Client: Which surface of the target does the binder cover?

Consultant: A strand with its neighbouring loops and helices on the molybdopterin synthase sulfur carrier subunit from Gemmatimonadota. The binder is a nanobody. All structures and binding effects here are computed, not measured.

Client: These are the sequences, numbered sequentially rather than by an antibody scheme.

Target: MLTSRLESAAIHVQLFARYADLLGAGSVELPAEGVATVGDVLARIRALPGGSDIGSGALVAVNLRQARPDQPVSPGDEVAVLPPLAGG

Starting binder: QVQLQESGGGLVQAGGSLRLSCAASERTLRLLLWGWFRQGPGKEREFAAAINWSDGSTYYADSVKGRFTISRDNDKNTVYLQMNSLKPDDTAVYYCAASEFVIEELLRDLRLYAYWGQGTQVTVSS

In silico complex, binder last:
């Protein structure tokens, strides 16, 4: 299905493991407006109730590819946020 | 700063209908979740309905499901609450609210919504 309006310009975030438990939710949609990078996405998520406990060690993928905080994000991107690997 | 303004409240007999409107003061792409909460006499503010602006998905409290319909008008930055088959228990101040985030598990939680209108009174007489 083709996206037809600016209303579909959301960024979809999937939260895994203890991060999903912290927010009480496995997924979040947030607006792409004002969000340029993975770091911006993380900042928005950390501002939610329970989100402040998502630490600096979080692992991030954008559209199934490992991503760094300075990596750009675009409308419609899927961002996965996972806790650090065991021992991390 | 985006401001929300409700309208359409009033007095109506049981079984009647009202349509509430909530308009944003300016067009914005940041408000992905819009909702209605209500506060009856002596009660806590409670969730009534919400709509995901981006995909049109709607959500309702059990107490209003089937009687209330939330909808949007993209061109007017406005959401509506059509309230049918009104009961005296629907008497409340109705508040429009909005959030930058869509989180299905939290859409009933007041803390998700950062933007609020002033409220409009709906009174349903028996």
């Amino acid at each position: 299905m083709l996206t037809s309006r600016l209303e579909s310009a959301a960024i979809h975030v999937q939260l895994f493991a203890r991060y999903a438990d912290l927010l009480g939710a496995g997924s979040v949609e947030l607006p792409a407006e004002g969000v340029a990078t993975v770091g911006d996405v993380l900042a928005r998520i950390r501002a939610l109730p329970g989100g402040s406990d998502i630490g600096s060690g979080a692992l991030v993928a954008v559209n199934l590819r490992q991503a760094r905080p300075d990596q750009p994000v675009s409308p419609g991107d899927e961002v996965a946020v996972l806790p650090p690997l065991a021992g991390g | 700063q985006v401001q929300l303004q409700e309208s359409g409240g009033g007095l109506v007999q049981a079984g009647g209908s009202l349509r509430l409107s909530c308009a944003a003061s300016e067009r914005t792409l940041r408000l992905l979740l819009w909702g209605w909460f209500r506060q009856g006499p002596g009660k806590e503010r409670e969730f009534a309905a919400a709509i995901n602006w981006s995909d049109g998905s709607t959500y309702y409290a059990d107490s209003v499901k089937g009687r209330f319909t939330i909808s949007r008008d993209n061109d007017k930055n406005t959401v509506y609450l059509q309230m049918n088959s009104l009961k005296p228990d629907d008497t409340a101040v109705y508040y429009c609210a909005a959030s930058e985030f869509v989180i299905e598990e939290l859409l009933r939680d007041l803390r998700l919504y950062a933007y609020w209108g002033q409220g409009t009174q709906v009174t349903v007489s028996s």

Each round mutates the current lead, initially this binder. The first is F101L/E105Y, in CDR3. Phe101 rests against target Val28, Leu30, Arg44 and Leu48, and Glu105 against target Ala25. Is the variant expected to keep, gain or lose binding?

Consultant: It is likely to lose heavily, so the start stays. No reliable pose emerges. Leucine may underfill the aromatic ring's space, but either mutation could be responsible.

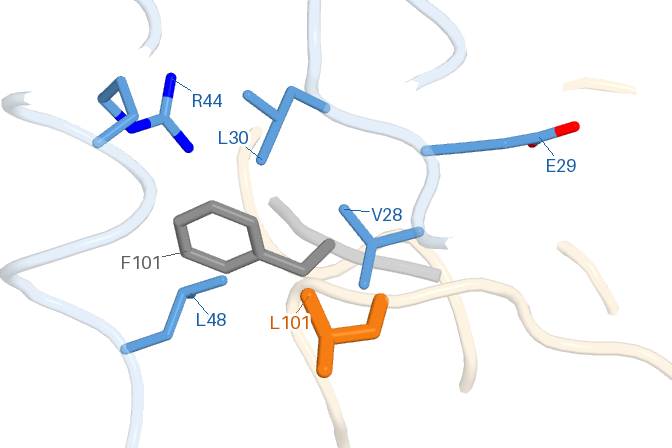
F101L by target Val28, Leu30 and Leu48, with the old side chain gray, the new one orange and target residues blue. Dashes in these pictures mark polar contacts in a single prediction; a bond that most other predictions lack is treated as absent in the text.

Client: How does L29Y/E100V/F101Y/L106T change binding? In CDR1, Leu29's backbone hydrogen-bonds to target Glu33. Glu100 lies against target Pro31, Phe101 is as before, and Leu106 grazes target Leu23.

Consultant: It erodes predicted binding sharply and is dropped. Without a dependable pose, I cannot separate the mutations' effects.

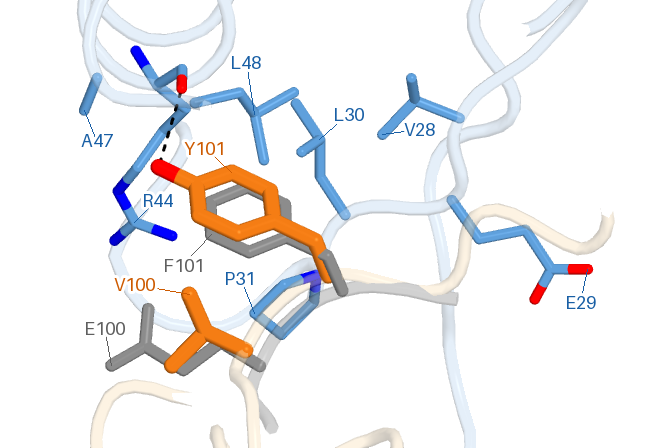
F101Y and E100V near target Val28, Pro31 and Arg44.

Client: How does E100D/L112S alter recognition? Glu100 touches target Pro31, and CDR3's Leu112 brushes target Leu48.

Consultant: Predicted recognition improves greatly, making this the current lead. Asp100 forms a salt bridge and a backbone hydrogen bond with target Arg44, while Ser112 makes no lasting contact. Phe101 trades target Leu30 and Arg44 for Pro49, and binder Ile103 leaves target Leu48. The shorter acid plausibly meets the arginine better, though neither mutation is tested alone.

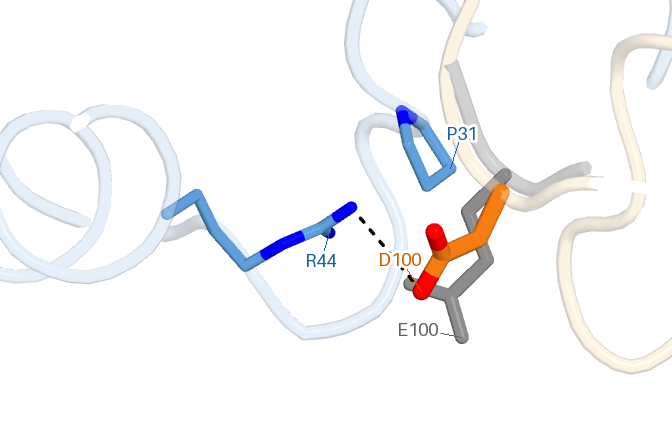
E100D beside target Pro31 and Arg44.

Client: Next is R30P/L32M/N52K/E105D. In CDR1, Arg30 contacts target Pro31 and Glu33, and Leu32 covers target Glu29, Leu30 and Pro31. CDR2's Asn52 hydrogen-bonds to that Glu29, and Glu105 skims target Ala25 and Gly26. Keep, gain or lose?

Consultant: A large predicted loss, with no credible pose, so the lead stands. Proline might distort CDR1, or lysine might be too long to replace asparagine's bond.

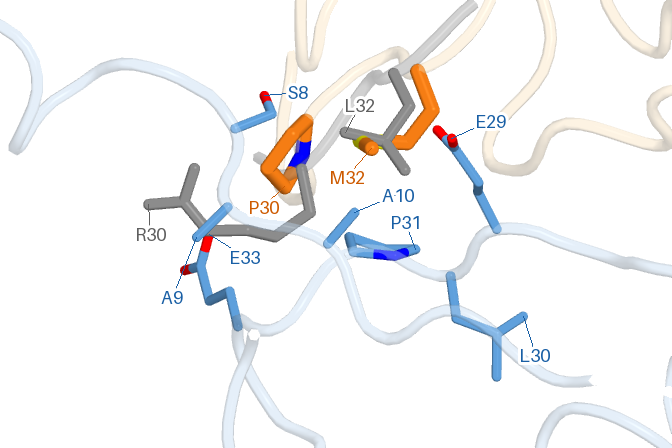
L32M and R30P near target Glu29, Pro31 and Glu33.

Client: What does F101K do to binding? The ring now sits on target Val28, Leu48 and Pro49.

Consultant: It erodes binding severely in the prediction and is discarded. No pose is trustworthy. Presumably a charged, flexible chain suits this hydrophobic patch poorly.

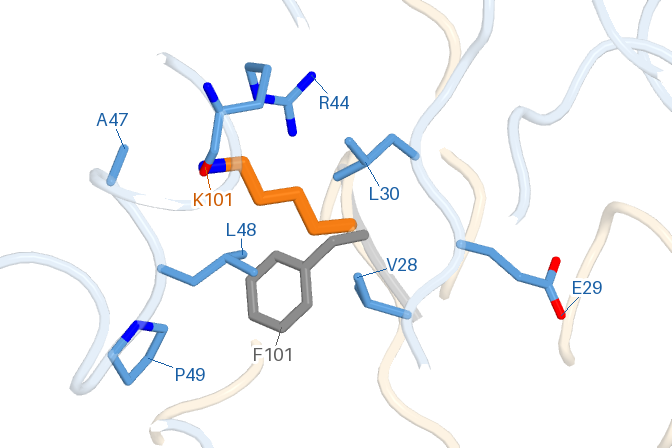
F101K laid onto the lead's pose, near target Val28, Leu48 and Pro49.

Client: And recognition with V102A? This CDR3 valine leans on target Glu29, and their backbones share a hydrogen bond.

Consultant: Predicted recognition worsens greatly, leaving no settled pose, and valine stays. Alanine can make the same backbone bond, so I suspect valine's packing and its preference for an extended backbone hold that pairing together.

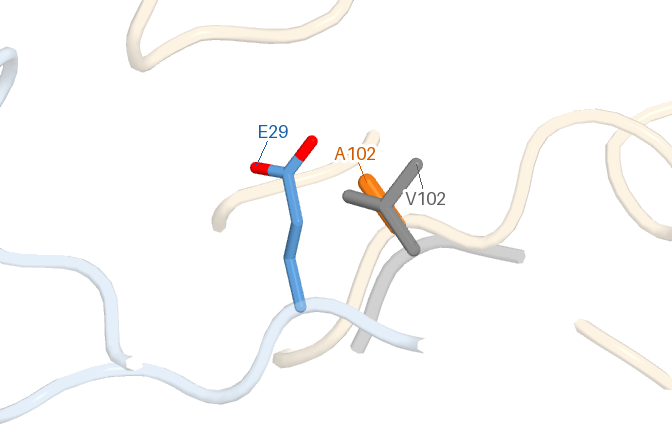
V102A laid onto the lead's pose, beside target Glu29.

Client: Should S99A keep, gain or lose binding? Ser99, in CDR3, has no stable contact with the target.

Consultant: It is likely to gain, and becomes the current lead. Ala99 has no stable contact either, so the interface offers no explanation. It may help set the loop's shape.

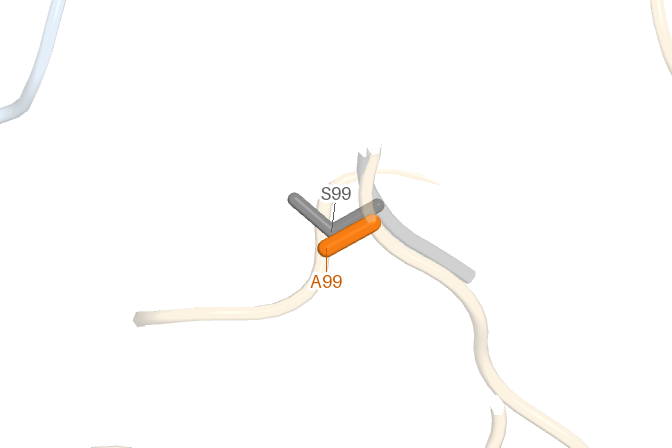
S99A, with no target residue close enough to draw.

Client: How does T28Y/S54F change binding? CDR1's Thr28 just reaches target Glu33, and CDR2's Ser54 hydrogen-bonds to target Glu29.

Consultant: It erodes predicted binding badly and is set aside. Tyr28 finds no steady partner, and Phe54 moves onto target Ala9 and Ala10. Binder Asn74 meets target Ser4, but binder Leu29 loses its bond to target Glu33, and binder Arg30 nears the like-charged target Arg44. The added packing apparently cannot repay those costs and the missing serine bond.

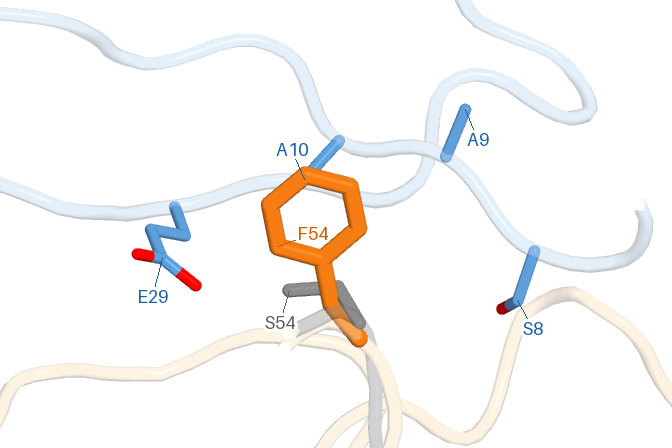
S54F near target Ala9, Ala10 and Glu29.

Client: How does L29Y/S54R/F101Y/I103N alter recognition? Leu29 bonds to target Glu33 and Ser54 to target Glu29. Phe101 covers target Val28, Leu48 and Pro49, and Ile103 also touches that valine.

Consultant: Predicted recognition is much worse, so the lead holds. Tyr29 keeps the backbone bond and packs against target Glu7 and Glu33. Arg54 reaches target Ala10 and forms a salt bridge with target Glu29. Tyr101 leaves target Val28, while Asn103 stays on it and bonds to target Leu23's backbone. Perhaps the new polar contacts cannot replace hydrophobic cover on that valine.

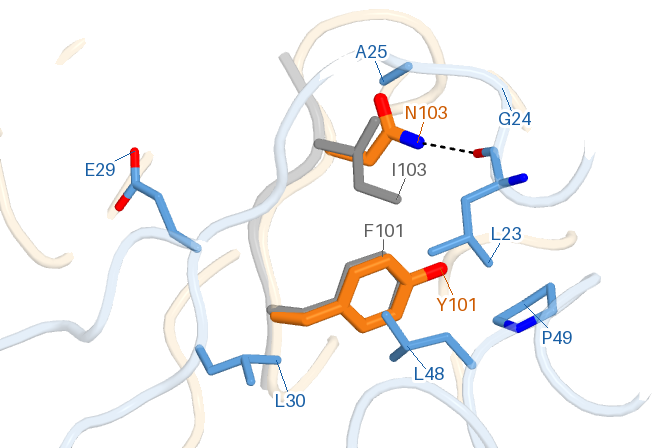
F101Y and I103N near target Leu23, Leu48 and Pro49.

Client: Now D100W/V102R/I103F/E105L. The original residues engage target Arg44, Glu29, Val28 and Ala25, respectively. Keep, gain or lose?

Consultant: Likely to lose a great deal, and it goes no further. No convincing pose remains. The salt bridge's acid is gone, and bulkier side chains probably crowd the target strand.

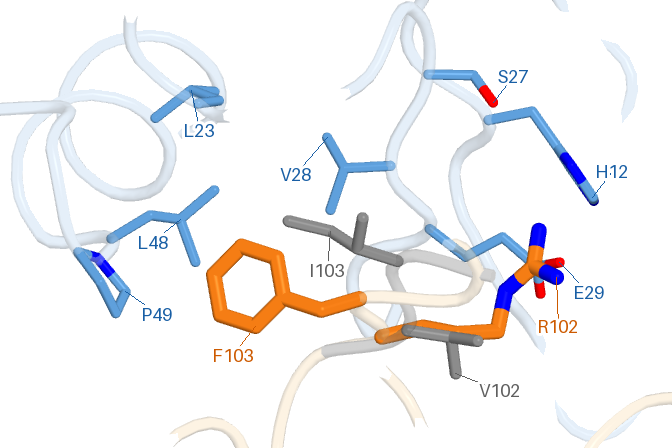
I103F and V102R laid onto the lead's pose, near target Val28 and Glu29.

Client: What is the effect of D100Q alone? Asp100 holds target Arg44 by its charge and a backbone hydrogen bond.

Consultant: It erodes predicted binding steeply, with no reliable pose, so aspartate stays. Glutamine is neutral and longer. Since the earlier glutamate lacked the salt bridge too, both charge and reach seem to matter.

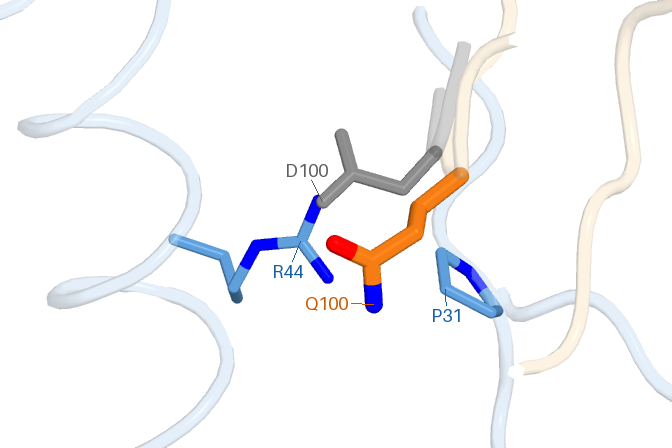
D100Q laid onto the lead's pose, beside target Pro31 and Arg44.

Client: And recognition with L32D/D100N/F101L/I103V? Leu32 spans target Glu29 to Pro31, Asp100 pairs with target Arg44, and Phe101 and Ile103 share target Val28.

Consultant: Recognition worsens drastically in the model, no pose is dependable, and the lead is unchanged. Possible causes include placing an acid beside target Glu29, neutralising position 100 and shrinking the hydrophobic side chains.

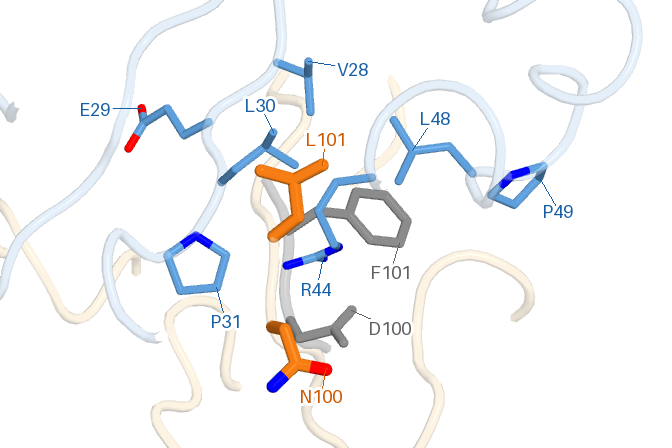
F101L and D100N laid onto the lead's pose, near target Val28, Arg44 and Leu48.

Client: Would L32P/F101Y keep, gain or lose binding? Leu32 lies along target Glu29, Leu30 and Pro31, and Phe101 on target Val28, Leu48 and Pro49.

Consultant: The prediction is a heavy loss, so it is dropped. Pro32 retains only target Pro31, and Tyr101 keeps target Val28 and Leu48. Binder Leu29 loses its bond to target Glu33, and binder Arg30 leaves target Pro31. That pattern suggests proline disturbs CDR1.

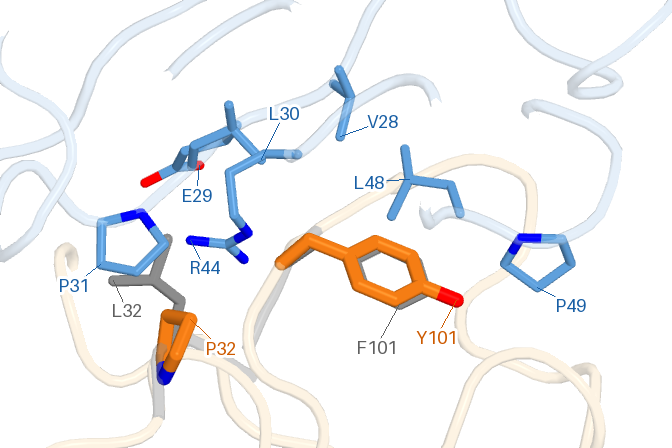
F101Y and L32P near target Val28, Pro31 and Leu48.

Client: How does W34Y/F101Y/D109G/A114G change binding? Phe101 has those same partners. Trp34 in CDR1, and Asp109 and Ala114 in CDR3, have no steady target contact.

Consultant: It boosts predicted binding and becomes the current lead. Tyr101 rests on target Val28 and Leu48, the other new residues stay off the target, and binder Glu105 loses its packing on target Ala25. These contacts don't explain the gain, and no mutation can take sole credit. Tyrosine is evidently tolerated here, so the earlier losses involving it may stem from the accompanying mutations.

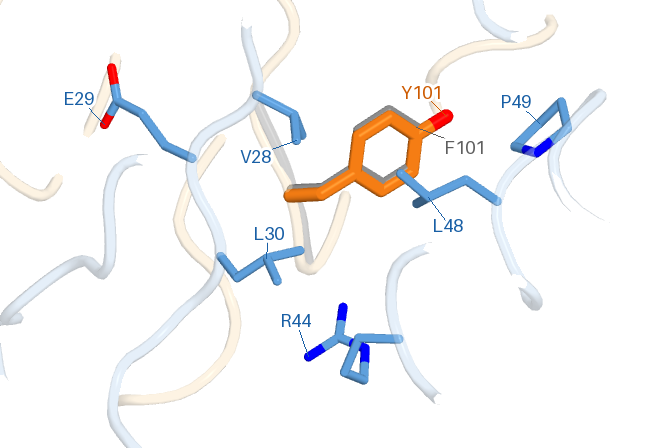
F101Y near target Val28, Leu48 and Pro49.

Client: How does L29Y/R30Y/N52D/Y101D alter recognition? Leu29 now packs against target Glu33, and Arg30 against target Pro31 and Glu33. Asn52 bonds to target Glu29, and Tyr101 covers target Val28 and Leu48.

Consultant: Predicted recognition deteriorates sharply, with no credible pose, and the lead stays. Asp52 would probably repel target Glu29, and Asp101 would put a charge on the hydrophobic patch.

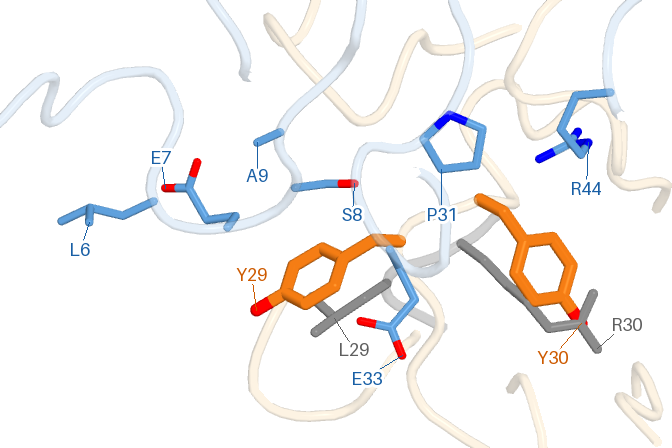
R30Y and L29Y laid onto the lead's pose, near target Glu7, Pro31 and Glu33.

Client: Keep, gain or lose for R30H, again at the arginine touching target Pro31 and Glu33?

Consultant: Likely to keep about the same binding, so it does not displace the lead. His30 touches both residues, suggesting that a full positive charge is unnecessary.

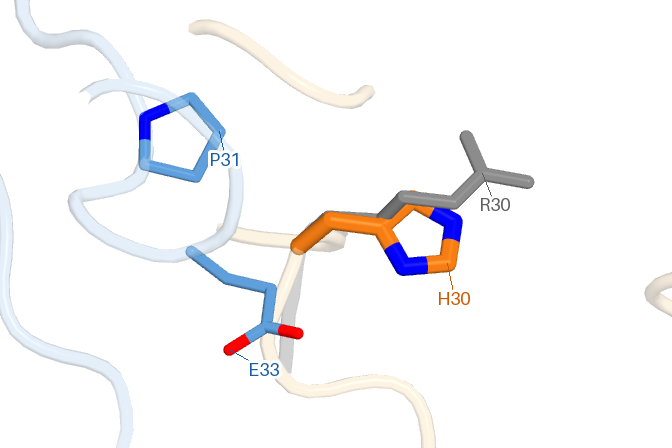
R30H beside target Pro31 and Glu33.

Client: What does R30S do to binding, with that same arginine and its partners?

Consultant: It leaves predicted binding essentially as is, and the lead keeps arginine. Ser30 only grazes target Pro31, so packing by this side chain seems to contribute little.

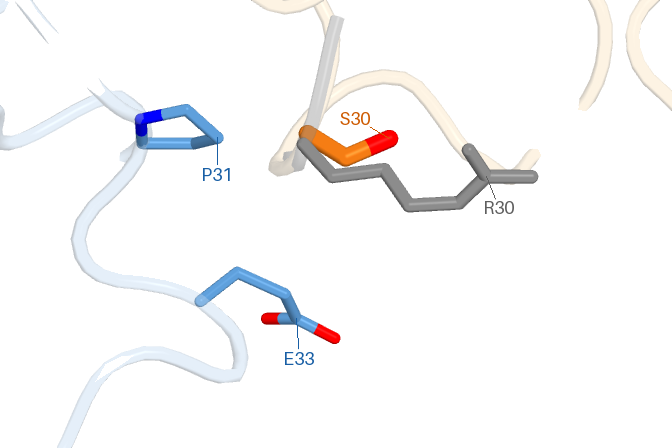
R30S beside target Pro31 and Glu33.

Client: How does E105Y alone alter recognition? Glu105 makes only glancing contact with target Ala25.

Consultant: Predicted recognition worsens greatly, and glutamate stays. Tyr105 has no steady target contact, while binder Ile103 settles against target Ala25. The contacts hardly explain such a loss, though CDR3 may shift. This mutation might also account for the first round's result.

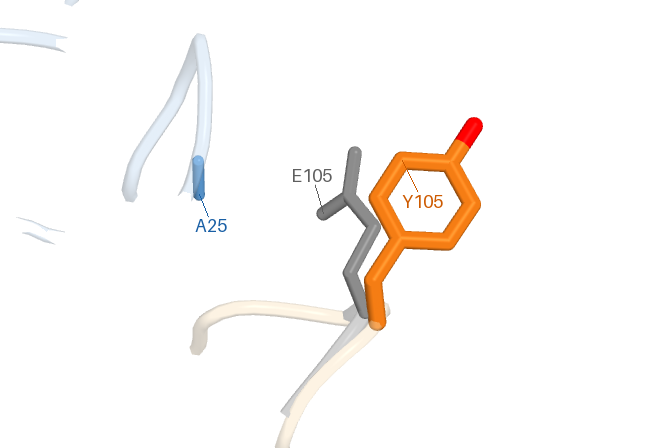
E105Y near target Ala25.

Client: Which design is best overall?

Consultant: The one carrying W34Y/S99A/E100D/F101Y/D109G/L112S/A114G. It is predicted to bind far better than the start, with a confidently modelled interface in which framework Asn74 also hydrogen-bonds to target Glu7.

Final binder: QVQLQESGGGLVQAGGSLRLSCAASERTLRLLLYGWFRQGPGKEREFAAAINWSDGSTYYADSVKGRFTISRDNDKNTVYLQMNSLKPDDTAVYYCAAADYVIEELLRGLRSYGYWGQGTQVTVSS

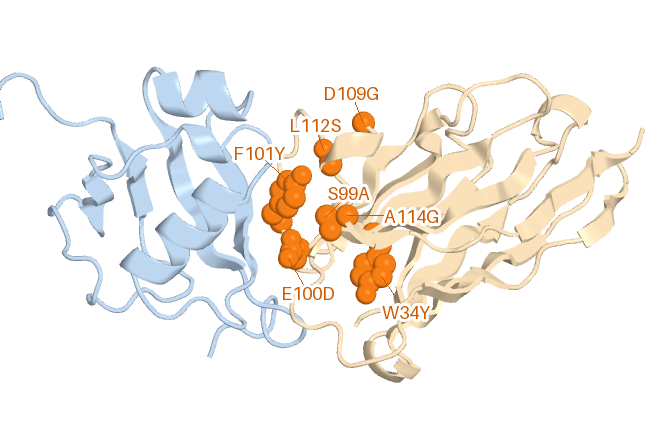
The final complex, with the target pale blue, the binder pale orange and side chains that differ from the start as orange spheres.

Client: So what does this target want from a binder?

Consultant: The predictions favor a CDR3 with a short acid at 100 for target Arg44, an aromatic ring at 101 over target Val28 and Leu48, and valine at 102 pairing with target Glu29's backbone. Hydrophobic Ile103 adds cover on target Val28. The best design also keeps binder Leu32 along the strand, and the small polar Asn52 and Ser54 bonded to target Glu29, although these are never mutated alone.

Binder position 30 accepts histidine or serine, and alanine is favored at 99 despite lying off the interface. The predictions argue against glutamine at 100, lysine at 101, alanine at 102 and tyrosine at 105. Less directly, they discourage proline in CDR1, bulk at 54 and new acids facing target Glu29.